# Substitutions in a nanobody designed against twitching motility protein PilT

Target, PilT from Amygdalobacter: MLKLIVGVKGSGKTSRLVDELNKQANGPERNIICIERGNRLDLLVNPRVRLIDINEYPVHSLEQLLSFIAGLNARDYDITDIFIDSICKVADIKIQEVNIKDFLEQLALLSNQTKTIITGIVTSDVADLDPSLKQYIE

Starting nanobody (VHH), numbered sequentially along the chain: DVQLVESGGGVVQPGGSLRLSCVASGYSISNSASGWYRQAPGKEREKVAHILPSGQAFYADSAKGRFTISRDESKNTVYLQMNSLRPEDTAAYYCRAFIIESDDDYWGQGTLVTVSS

In silico complex, binder last:
């Protein structure tokens, strides 16, 4: 299941993602990965969460990010949750320059196929997103 | 201007105790996550403990049961109580803060802890 946290800059998206991530980390049998660019979340998360600094990997597009996520699941079937803070930062893209809808639909399919809950941040006004994406928004 | 100033380091014998303080200025610690890191000579900096805005605290395995992170919002200060100190705890200890709303990351200058007989 794909879940999106959508909002403009300063609307509390990171706090909402971190609250959900830490809530899930308190549960038994959760194997949680959070993908970020940099290492700022280290102070914000339960140590049971595996933080990935995407700067260590050659991810600079939505296509590369999708392949990276697929590779994580192929390597480790025990992953239950993937959090992305944020999709545009991690993919190193500007939302107005890409087809975010196609990516999110592919990510939703991957989430269903792998039975991994994927929660991603999208920095945007909800009104600017394709209406079909509202089905994923929390 | 944001500043983090550590104090309370020193020389102590094994089994002893120290309390480190990190006085924050330029922001309120109630709206941030805070933590203590340490770096021994020739080693990478490692997280020792951190405390979320909610007040939930977490510890490295090497610190569990011996160290306690806490904060006093009235003094805008974060503490690390270190008990049962061991020679391997010898390091420079750094305070770190992350302010979620502004996405700002700050480090203190460090305070030296030496544990030796």
């Amino acid at each position: 299941m794909l879940k999106l946290i959508v909002g403009v800059k300063g609307s509390g998206k990171t706090s909402r993602l971190v609250d959900e991530l830490n809530k899930q980390a308190n549960g038994p049998e959760r194997n949680i990965i959070c993908i970020e660019r940099g290492n700022r979340l280290d102070l914000l998360v339960n140590p049971r969460v595996r933080l990935i600094d995407i700067n260590e990997y050659p991810v600079h597009s939505l296509e590369q990010l999708l392949s990276f996520i697929a590779g994580l699941n192929a390597r480790d079937y025990d992953i239950t949750d993937i959090f992305i803070d944020s999709i545009c930062k991690v993919a190193d893209i500007k939302i107005q320059e890409v087809n975010i809808k196609d990516f999110l639909e592919q990510l939703a399919l991957l989430s269903n196929q792998t039975k991994t809950i994927i929660t991603g941040i999208v920095t945007s006004d909800v009104a600017d997103l394709d209406p079909s994406l509202k089905q994923y928004i929390e | 201007d944001v500043q983090l100033v550590e104090s309370g380091g020193g020389v102590v014998q094994p089994g002893g105790s120290l309390r480190l303080s990190c006085v924050a200025s330029g922001y309120s610690i109630s709206n941030s996550a805070s933590g203590w890191y340490r770096q021994a000579p020739g080693k990478e900096r490692e997280k020792v403990a951190h405390i979320l805005p909610s007040g939930q605290a977490f510890y490295a395995d090497s610190a569990k049961g011996r160290f306690t992170i806490s904060r006093d919002e009235s003094k805008n200060t974060v503490y690390l109580q270190m008990n049962s100190l061991r020679p391997e705890d010898t390091a420079a200890y750094y305070c770190r803060a992350f302010i979620i709303e502004s996405d700002d990351d700050y480090w203190g200058q460090g305070t030296l802890v030496t544990v030796s007989s």

All structures and binding effects were model predictions, and experiments might show otherwise.

## 1. Gly35Tyr

What Gly35Tyr did to predicted binding was weaken it greatly. Gly35, in CDR1, had only grazed target Leu43, and the candidate could not be placed reliably on PilT. There was probably no room for an aromatic ring.

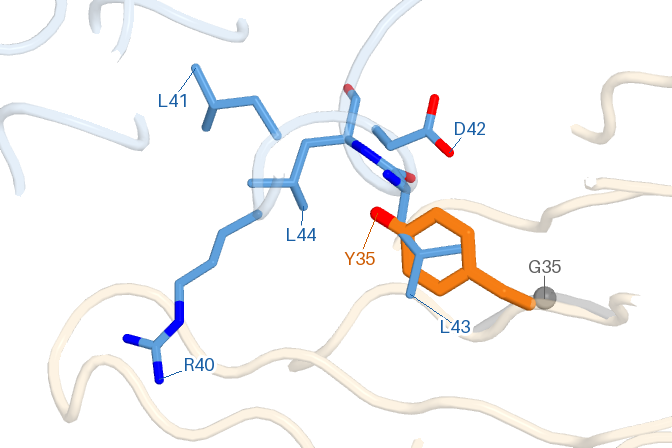
Gly35Tyr overlaid on the parent pose, with the old residue in gray, the new in orange and target Arg40 to Leu44 in blue. In every panel, a dashed line is a polar contact in that particular model; the text follows the consensus of the predictions, so the two can differ.

## 2. Ser34Asn + Phe98Gln + Ser102Gly

Against the parent sequence, Ser34Asn + Phe98Gln + Ser102Gly won on predicted affinity and was carried forward. In CDR3, Phe98 had rested against target Arg40, Leu43 and Leu44. Gln98 kept both leucine contacts and hydrogen-bonded to the target backbone at Asn39, Asp42 and Leu43, which a phenyl ring cannot do. Asn34 and Gly102 only brushed the target.

Elsewhere, binder Gln56 gained a hydrogen bond to target Asn26, while framework Tyr37 and Lys47 lost theirs to target Asp42. The new amide at position 98 offered a plausible explanation, but no substitution was tested alone.

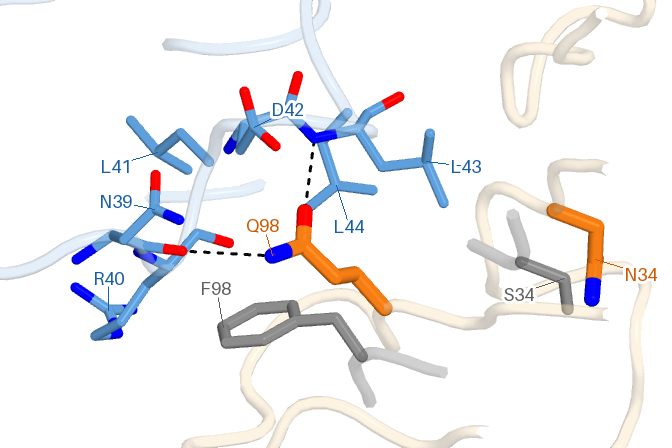
Phe98Gln and Ser34Asn beside target Asn39 to Leu44.

## 3. Ala33Leu

All told, the Ala33Leu candidate was predicted to bind far more weakly. Ala33, in CDR1, had nestled against target Leu43 and Leu44, whereas leucine gave no dependable complex. A space that suited a methyl group was probably overfilled.

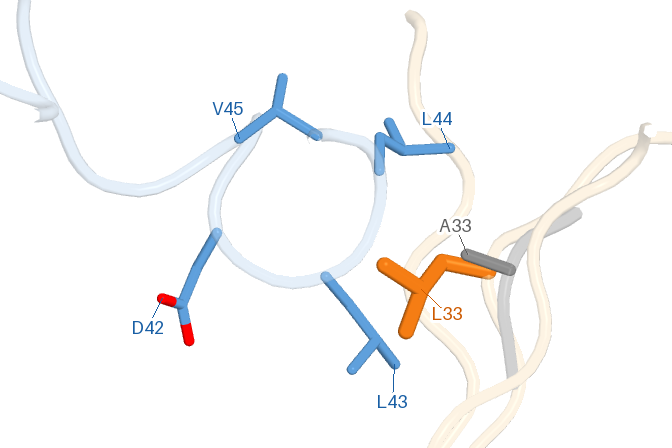
Ala33Leu overlaid on the parent pose, with target Asp42 to Val45.

## 4. Glu101Gln

Glu101Gln weakened predicted binding. Glu101, in CDR3, had hydrogen-bonded to the backbone of target Thr14 and Ser15, but Gln101 merely skimmed target Gly10. Backbone amides at the start of a helix attract negative groups, which may explain why a neutral side chain of similar shape served less well.

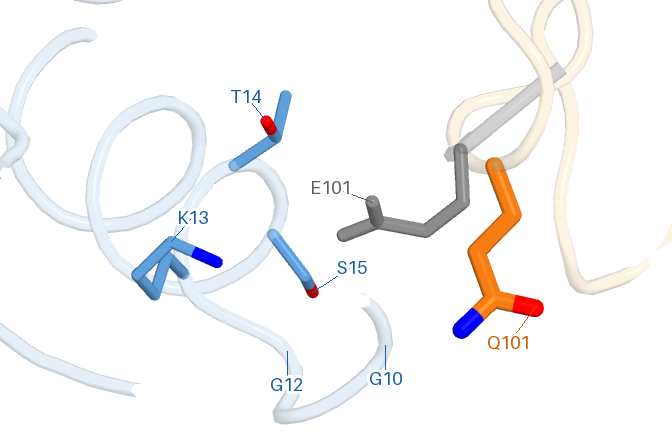
Glu101Gln with target Gly10 and Gly12 to Ser15.

## 5. Ala97Met

Against the parent sequence, Ala97Met roughly tied on computed affinity and was not retained. Both residues at this CDR3 position made only marginal contact with target Leu43, suggesting that the side chain contributed little. Binder Tyr37 and Lys47 regained bonds to target Asp42, while binder Gln56 lost its bond to target Asn26.

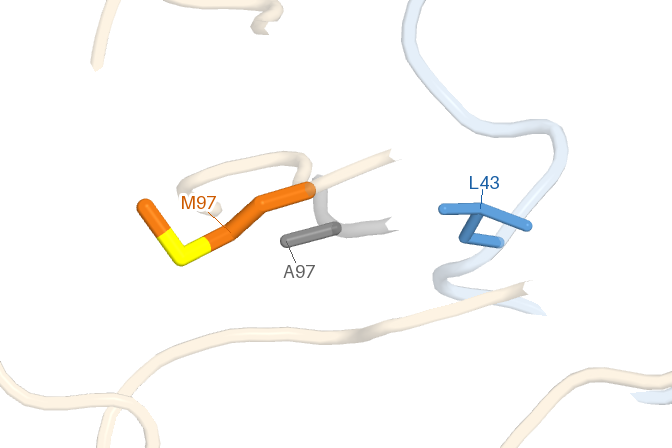
Ala97Met near target Leu43.

## 6. Leu52Phe

Overall, the Leu52Phe candidate was modelled as binding much more weakly. Leu52, in CDR2, had lain against target Leu44 and Val45, and with phenylalanine the binding mode became uncertain. Both residues are hydrophobic, so size or shape was the likelier cause.

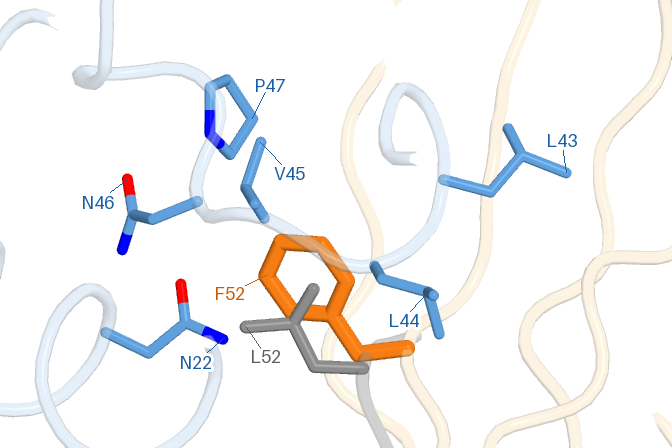
Leu52Phe with target Asn22 and Leu43 to Pro47.

## 7. Ala33Ile

The effect of Ala33Ile was to weaken predicted binding sharply. No trustworthy arrangement replaced the fit of binder Ala33 against target Leu43 and Leu44. Together with the leucine result, this pointed to a size limit regardless of where the side chain branched.

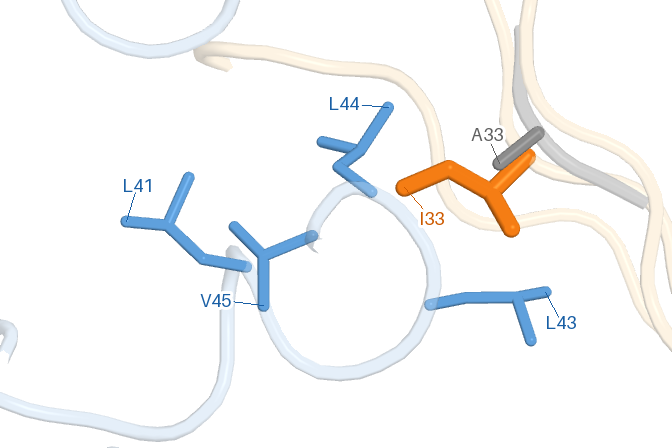
Ala33Ile overlaid on the parent pose, with target Leu41 and Leu43 to Val45.

## 8. Ser32Val

Compared with the parent sequence, Ser32Val was about level on predicted affinity and was not kept. Ser32, in CDR1, had scarcely reached target Leu44, and valine made no persistent contact, consistent with a peripheral position. As in candidate 5, hydrogen bonds to target Asp42 returned while the one to target Asn26 disappeared.

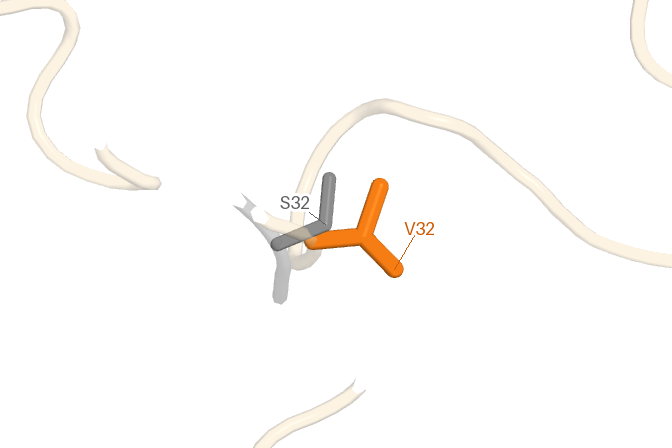
Ser32Val, with no target residue close enough to be drawn.

## 9. Arg96His

All told, the Arg96His candidate was expected to bind far more weakly. Arg96, in CDR3, had formed a salt bridge with target Asp42 and leaned on target Leu43. Histidine, shorter and mostly uncharged, probably could not maintain that pairing, although its complex was too uncertain to inspect.

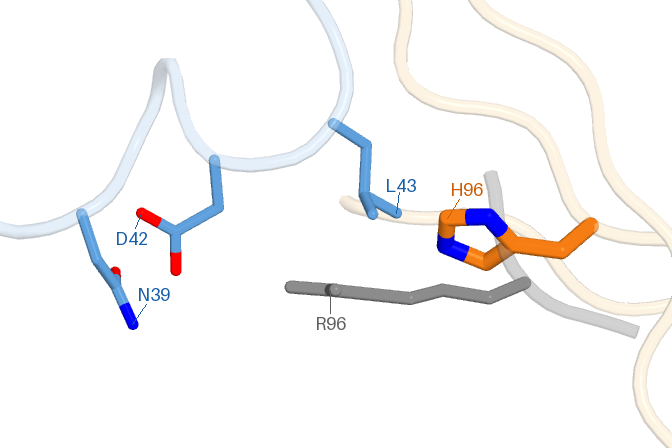
Arg96His with target Asn39, Asp42 and Leu43.

## 10. Gly35Tyr

Gly35Tyr, now made in the current parent sequence, greatly weakened computed binding. Binder Gly35 had still lain just within reach of target Leu43, and tyrosine again left the complex unresolved. The substitutions inherited from candidate 2 had apparently opened no extra room.

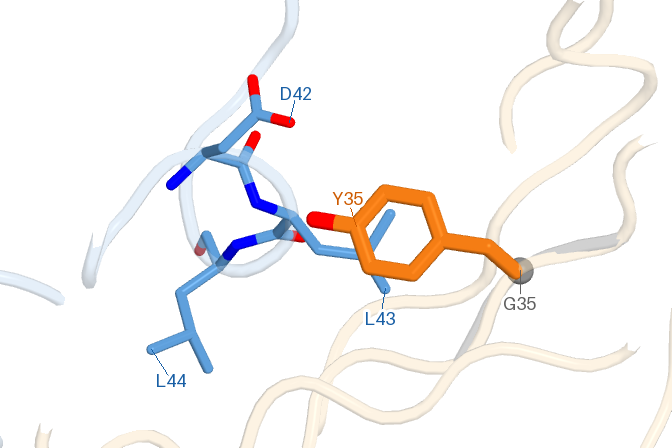
Gly35Tyr overlaid on the parent pose, with target Asp42 to Leu44.

## 11. Leu52Met + Ile100Glu + Glu101Thr

Against the parent sequence, Leu52Met + Ile100Glu + Glu101Thr lost heavily on predicted affinity. Met52 gave up close packing against target Leu44 and Val45, Glu100 only brushed target Ser15, and Thr101 lacked the hydrogen bonds to the backbone of target Thr14 and Ser15. A glutamate one position earlier thus did not restore those bonds, though the loss could not be assigned to any single substitution.

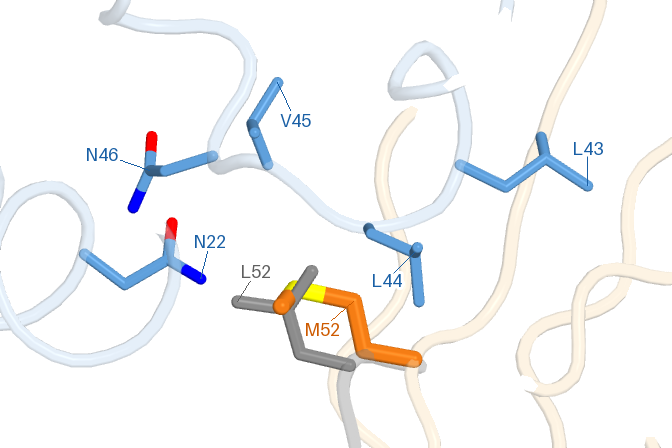
Leu52Met with target Asn22 and Leu43 to Asn46.

## 12. Asn34Thr + Leu52Ile + Gln98Phe

Taken together, Asn34Thr + Leu52Ile + Gln98Phe gave much weaker predicted binding. No credible binding mode emerged. Restoring phenylalanine removed the amide that had bonded to the target backbone, and β-branched isoleucine may have fitted poorly against target Leu44 and Val45. Neither effect could be separated from the change at binder position 34.

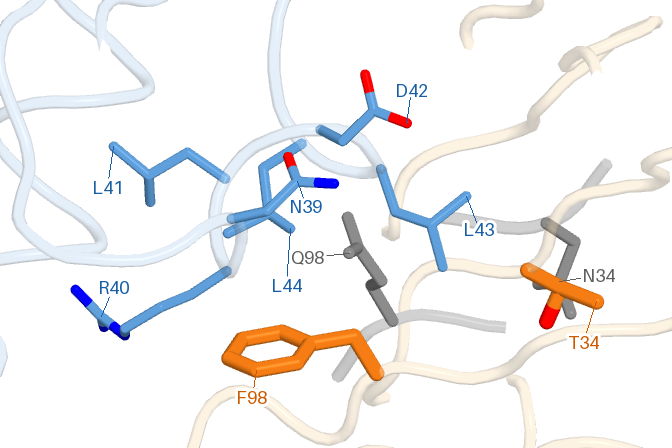
Gln98Phe and Asn34Thr beside target Asn39 to Leu44.

## 13. Pro53Leu

What Pro53Leu did to predicted binding was strengthen it, and the candidate became the parent sequence. In CDR2, Leu53 touched target Leu44 less than proline had, so local contacts did not explain the gain. Binder Ile100, however, added packing against target Thr14, Val18 and Leu44. Removing the rigid proline may have let the loops settle more favorably.

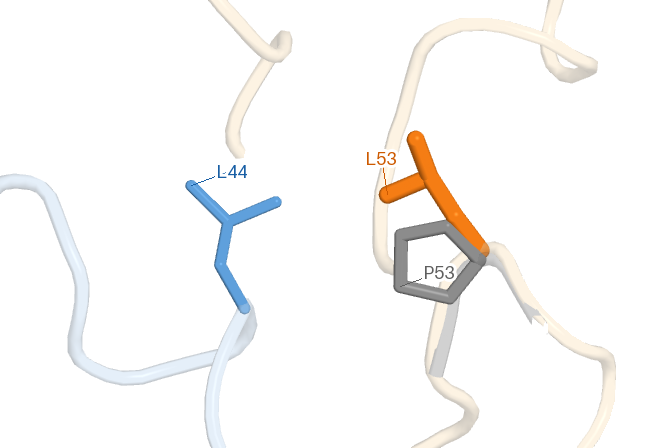
Pro53Leu near target Leu44.

## 14. Gly35Val + Arg96Trp + Ile100Leu

Relative to the parent sequence, Gly35Val + Arg96Trp + Ile100Leu fell far behind on modelled affinity. The candidate, which could not be positioned with certainty, added bulk near target Leu43, removed the charge paired with target Asp42 and reshaped the side chain lying against target Thr14, Ser15, Val18 and Leu44. Any of these could have contributed.

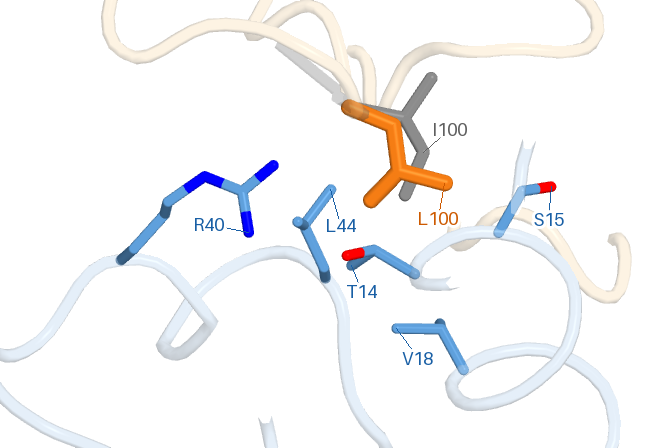
Ile100Leu with target Thr14, Ser15, Val18, Arg40 and Leu44.

## 15. Gly35Arg

Overall, the Gly35Arg candidate was predicted to bind far more weakly. Glycine had made only glancing contact with target Leu43, and arginine yielded no reliable complex. A flexible, charged side chain therefore fared like tyrosine, again suggesting a lack of space.

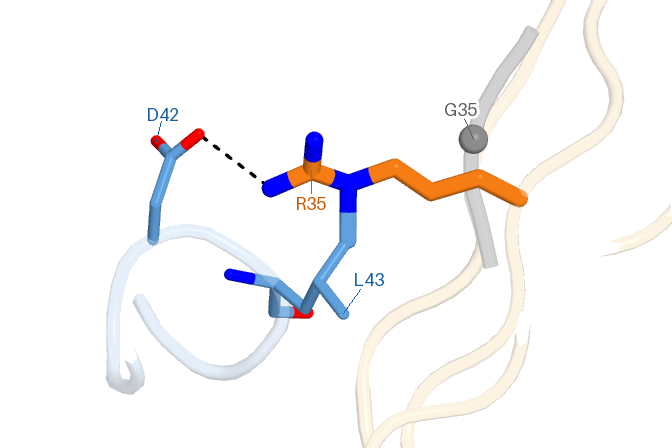
Gly35Arg with target Asp42 and Leu43.

## 16. Ala33Gly

Ala33Gly strengthened predicted binding and was carried forward. Losing the methyl group loosened this position's contact with target Leu43 and Leu44. However, binder Tyr37 and Lys47 regained hydrogen bonds to target Asp42, and binder Asp103 gained a salt bridge with target Lys89. The smaller residue may have allowed closer seating, in keeping with the losses for leucine and isoleucine.

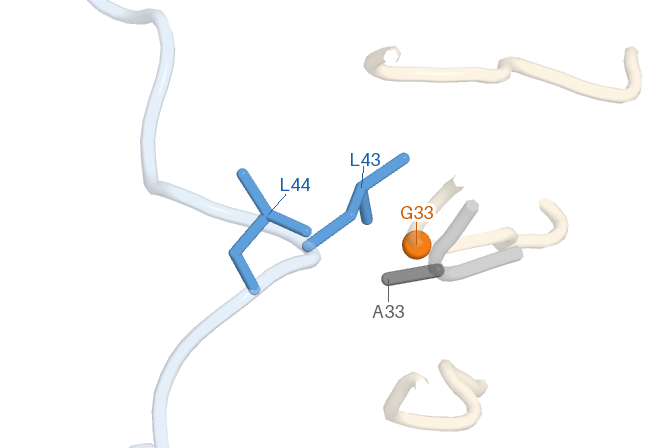
Ala33Gly with target Leu43 and Leu44.

## 17. Leu52Gln + Phe58Leu + Glu101Asp

Against the parent sequence, Leu52Gln + Phe58Leu + Glu101Asp lost by a wide margin on predicted affinity. In CDR2, polar Gln52 only skimmed target Leu44 and Val45, and Leu58 kept contact with target Pro47 but not Asn46. Asp101 retained the charge but lost the hydrogen bonds to target Lys13, Thr14 and Ser15, perhaps because it was one methylene too short. The individual effects were not isolated.

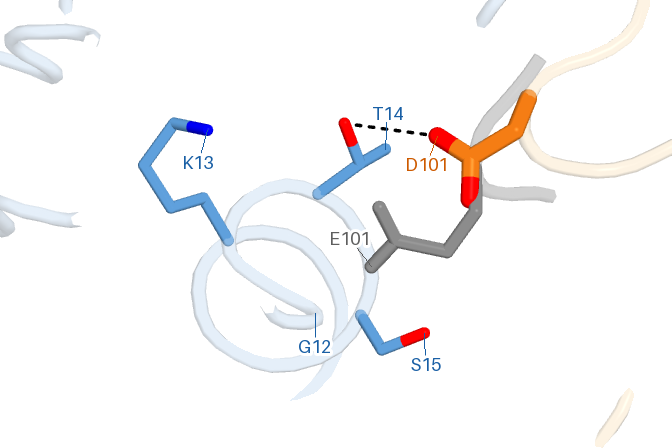
Glu101Asp with target Gly12 to Ser15.

## Final design and predicted preferences of the target

Candidate 16 was the best overall, with far stronger predicted binding than the starting nanobody. It carried Ala33Gly + Ser34Asn + Pro53Leu + Phe98Gln + Ser102Gly.

Final sequence: DVQLVESGGGVVQPGGSLRLSCVASGYSISNSGNGWYRQAPGKEREKVAHILLSGQAFYADSAKGRFTISRDESKNTVYLQMNSLRPEDTAAYYCRAQIIEGDDDYWGQGTLVTVSS

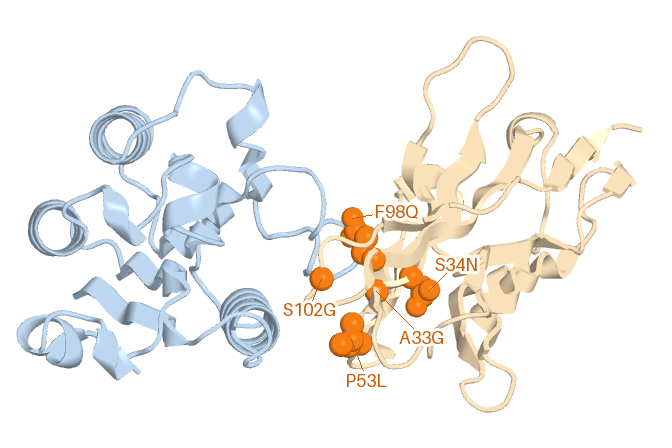
The final complex, with the target in pale blue, the binder in pale orange and side chains differing from the start as orange spheres.

The predictions favored a binder that surrounded target Asn39 to Pro47 with both hydrophobic and polar partners. Binder Tyr37, His50, Leu52 and Phe58 supplied aromatic and aliphatic packing along target Leu43 to Pro47. Positive side chains at binder positions 47 and 96 paired with target Asp42, and an amide at position 98 bonded to the target backbone.

CDR3 extended the interface with hydrophobic Ile100 against the neighboring target helix, the long, acidic Glu101 at the backbone of target Lys13 to Ser15, and Asp103 paired with target Arg40 and Lys89.

On the binder, the predictions also favored glycine at positions 33 and 35 and leucine over proline at 53, and were indifferent to the substitutions tried at 32 and 97. They disfavored bulk at 33 or 35, loss of charge at 96 or 101, and every candidate that replaced Leu52, although only phenylalanine was tested there alone.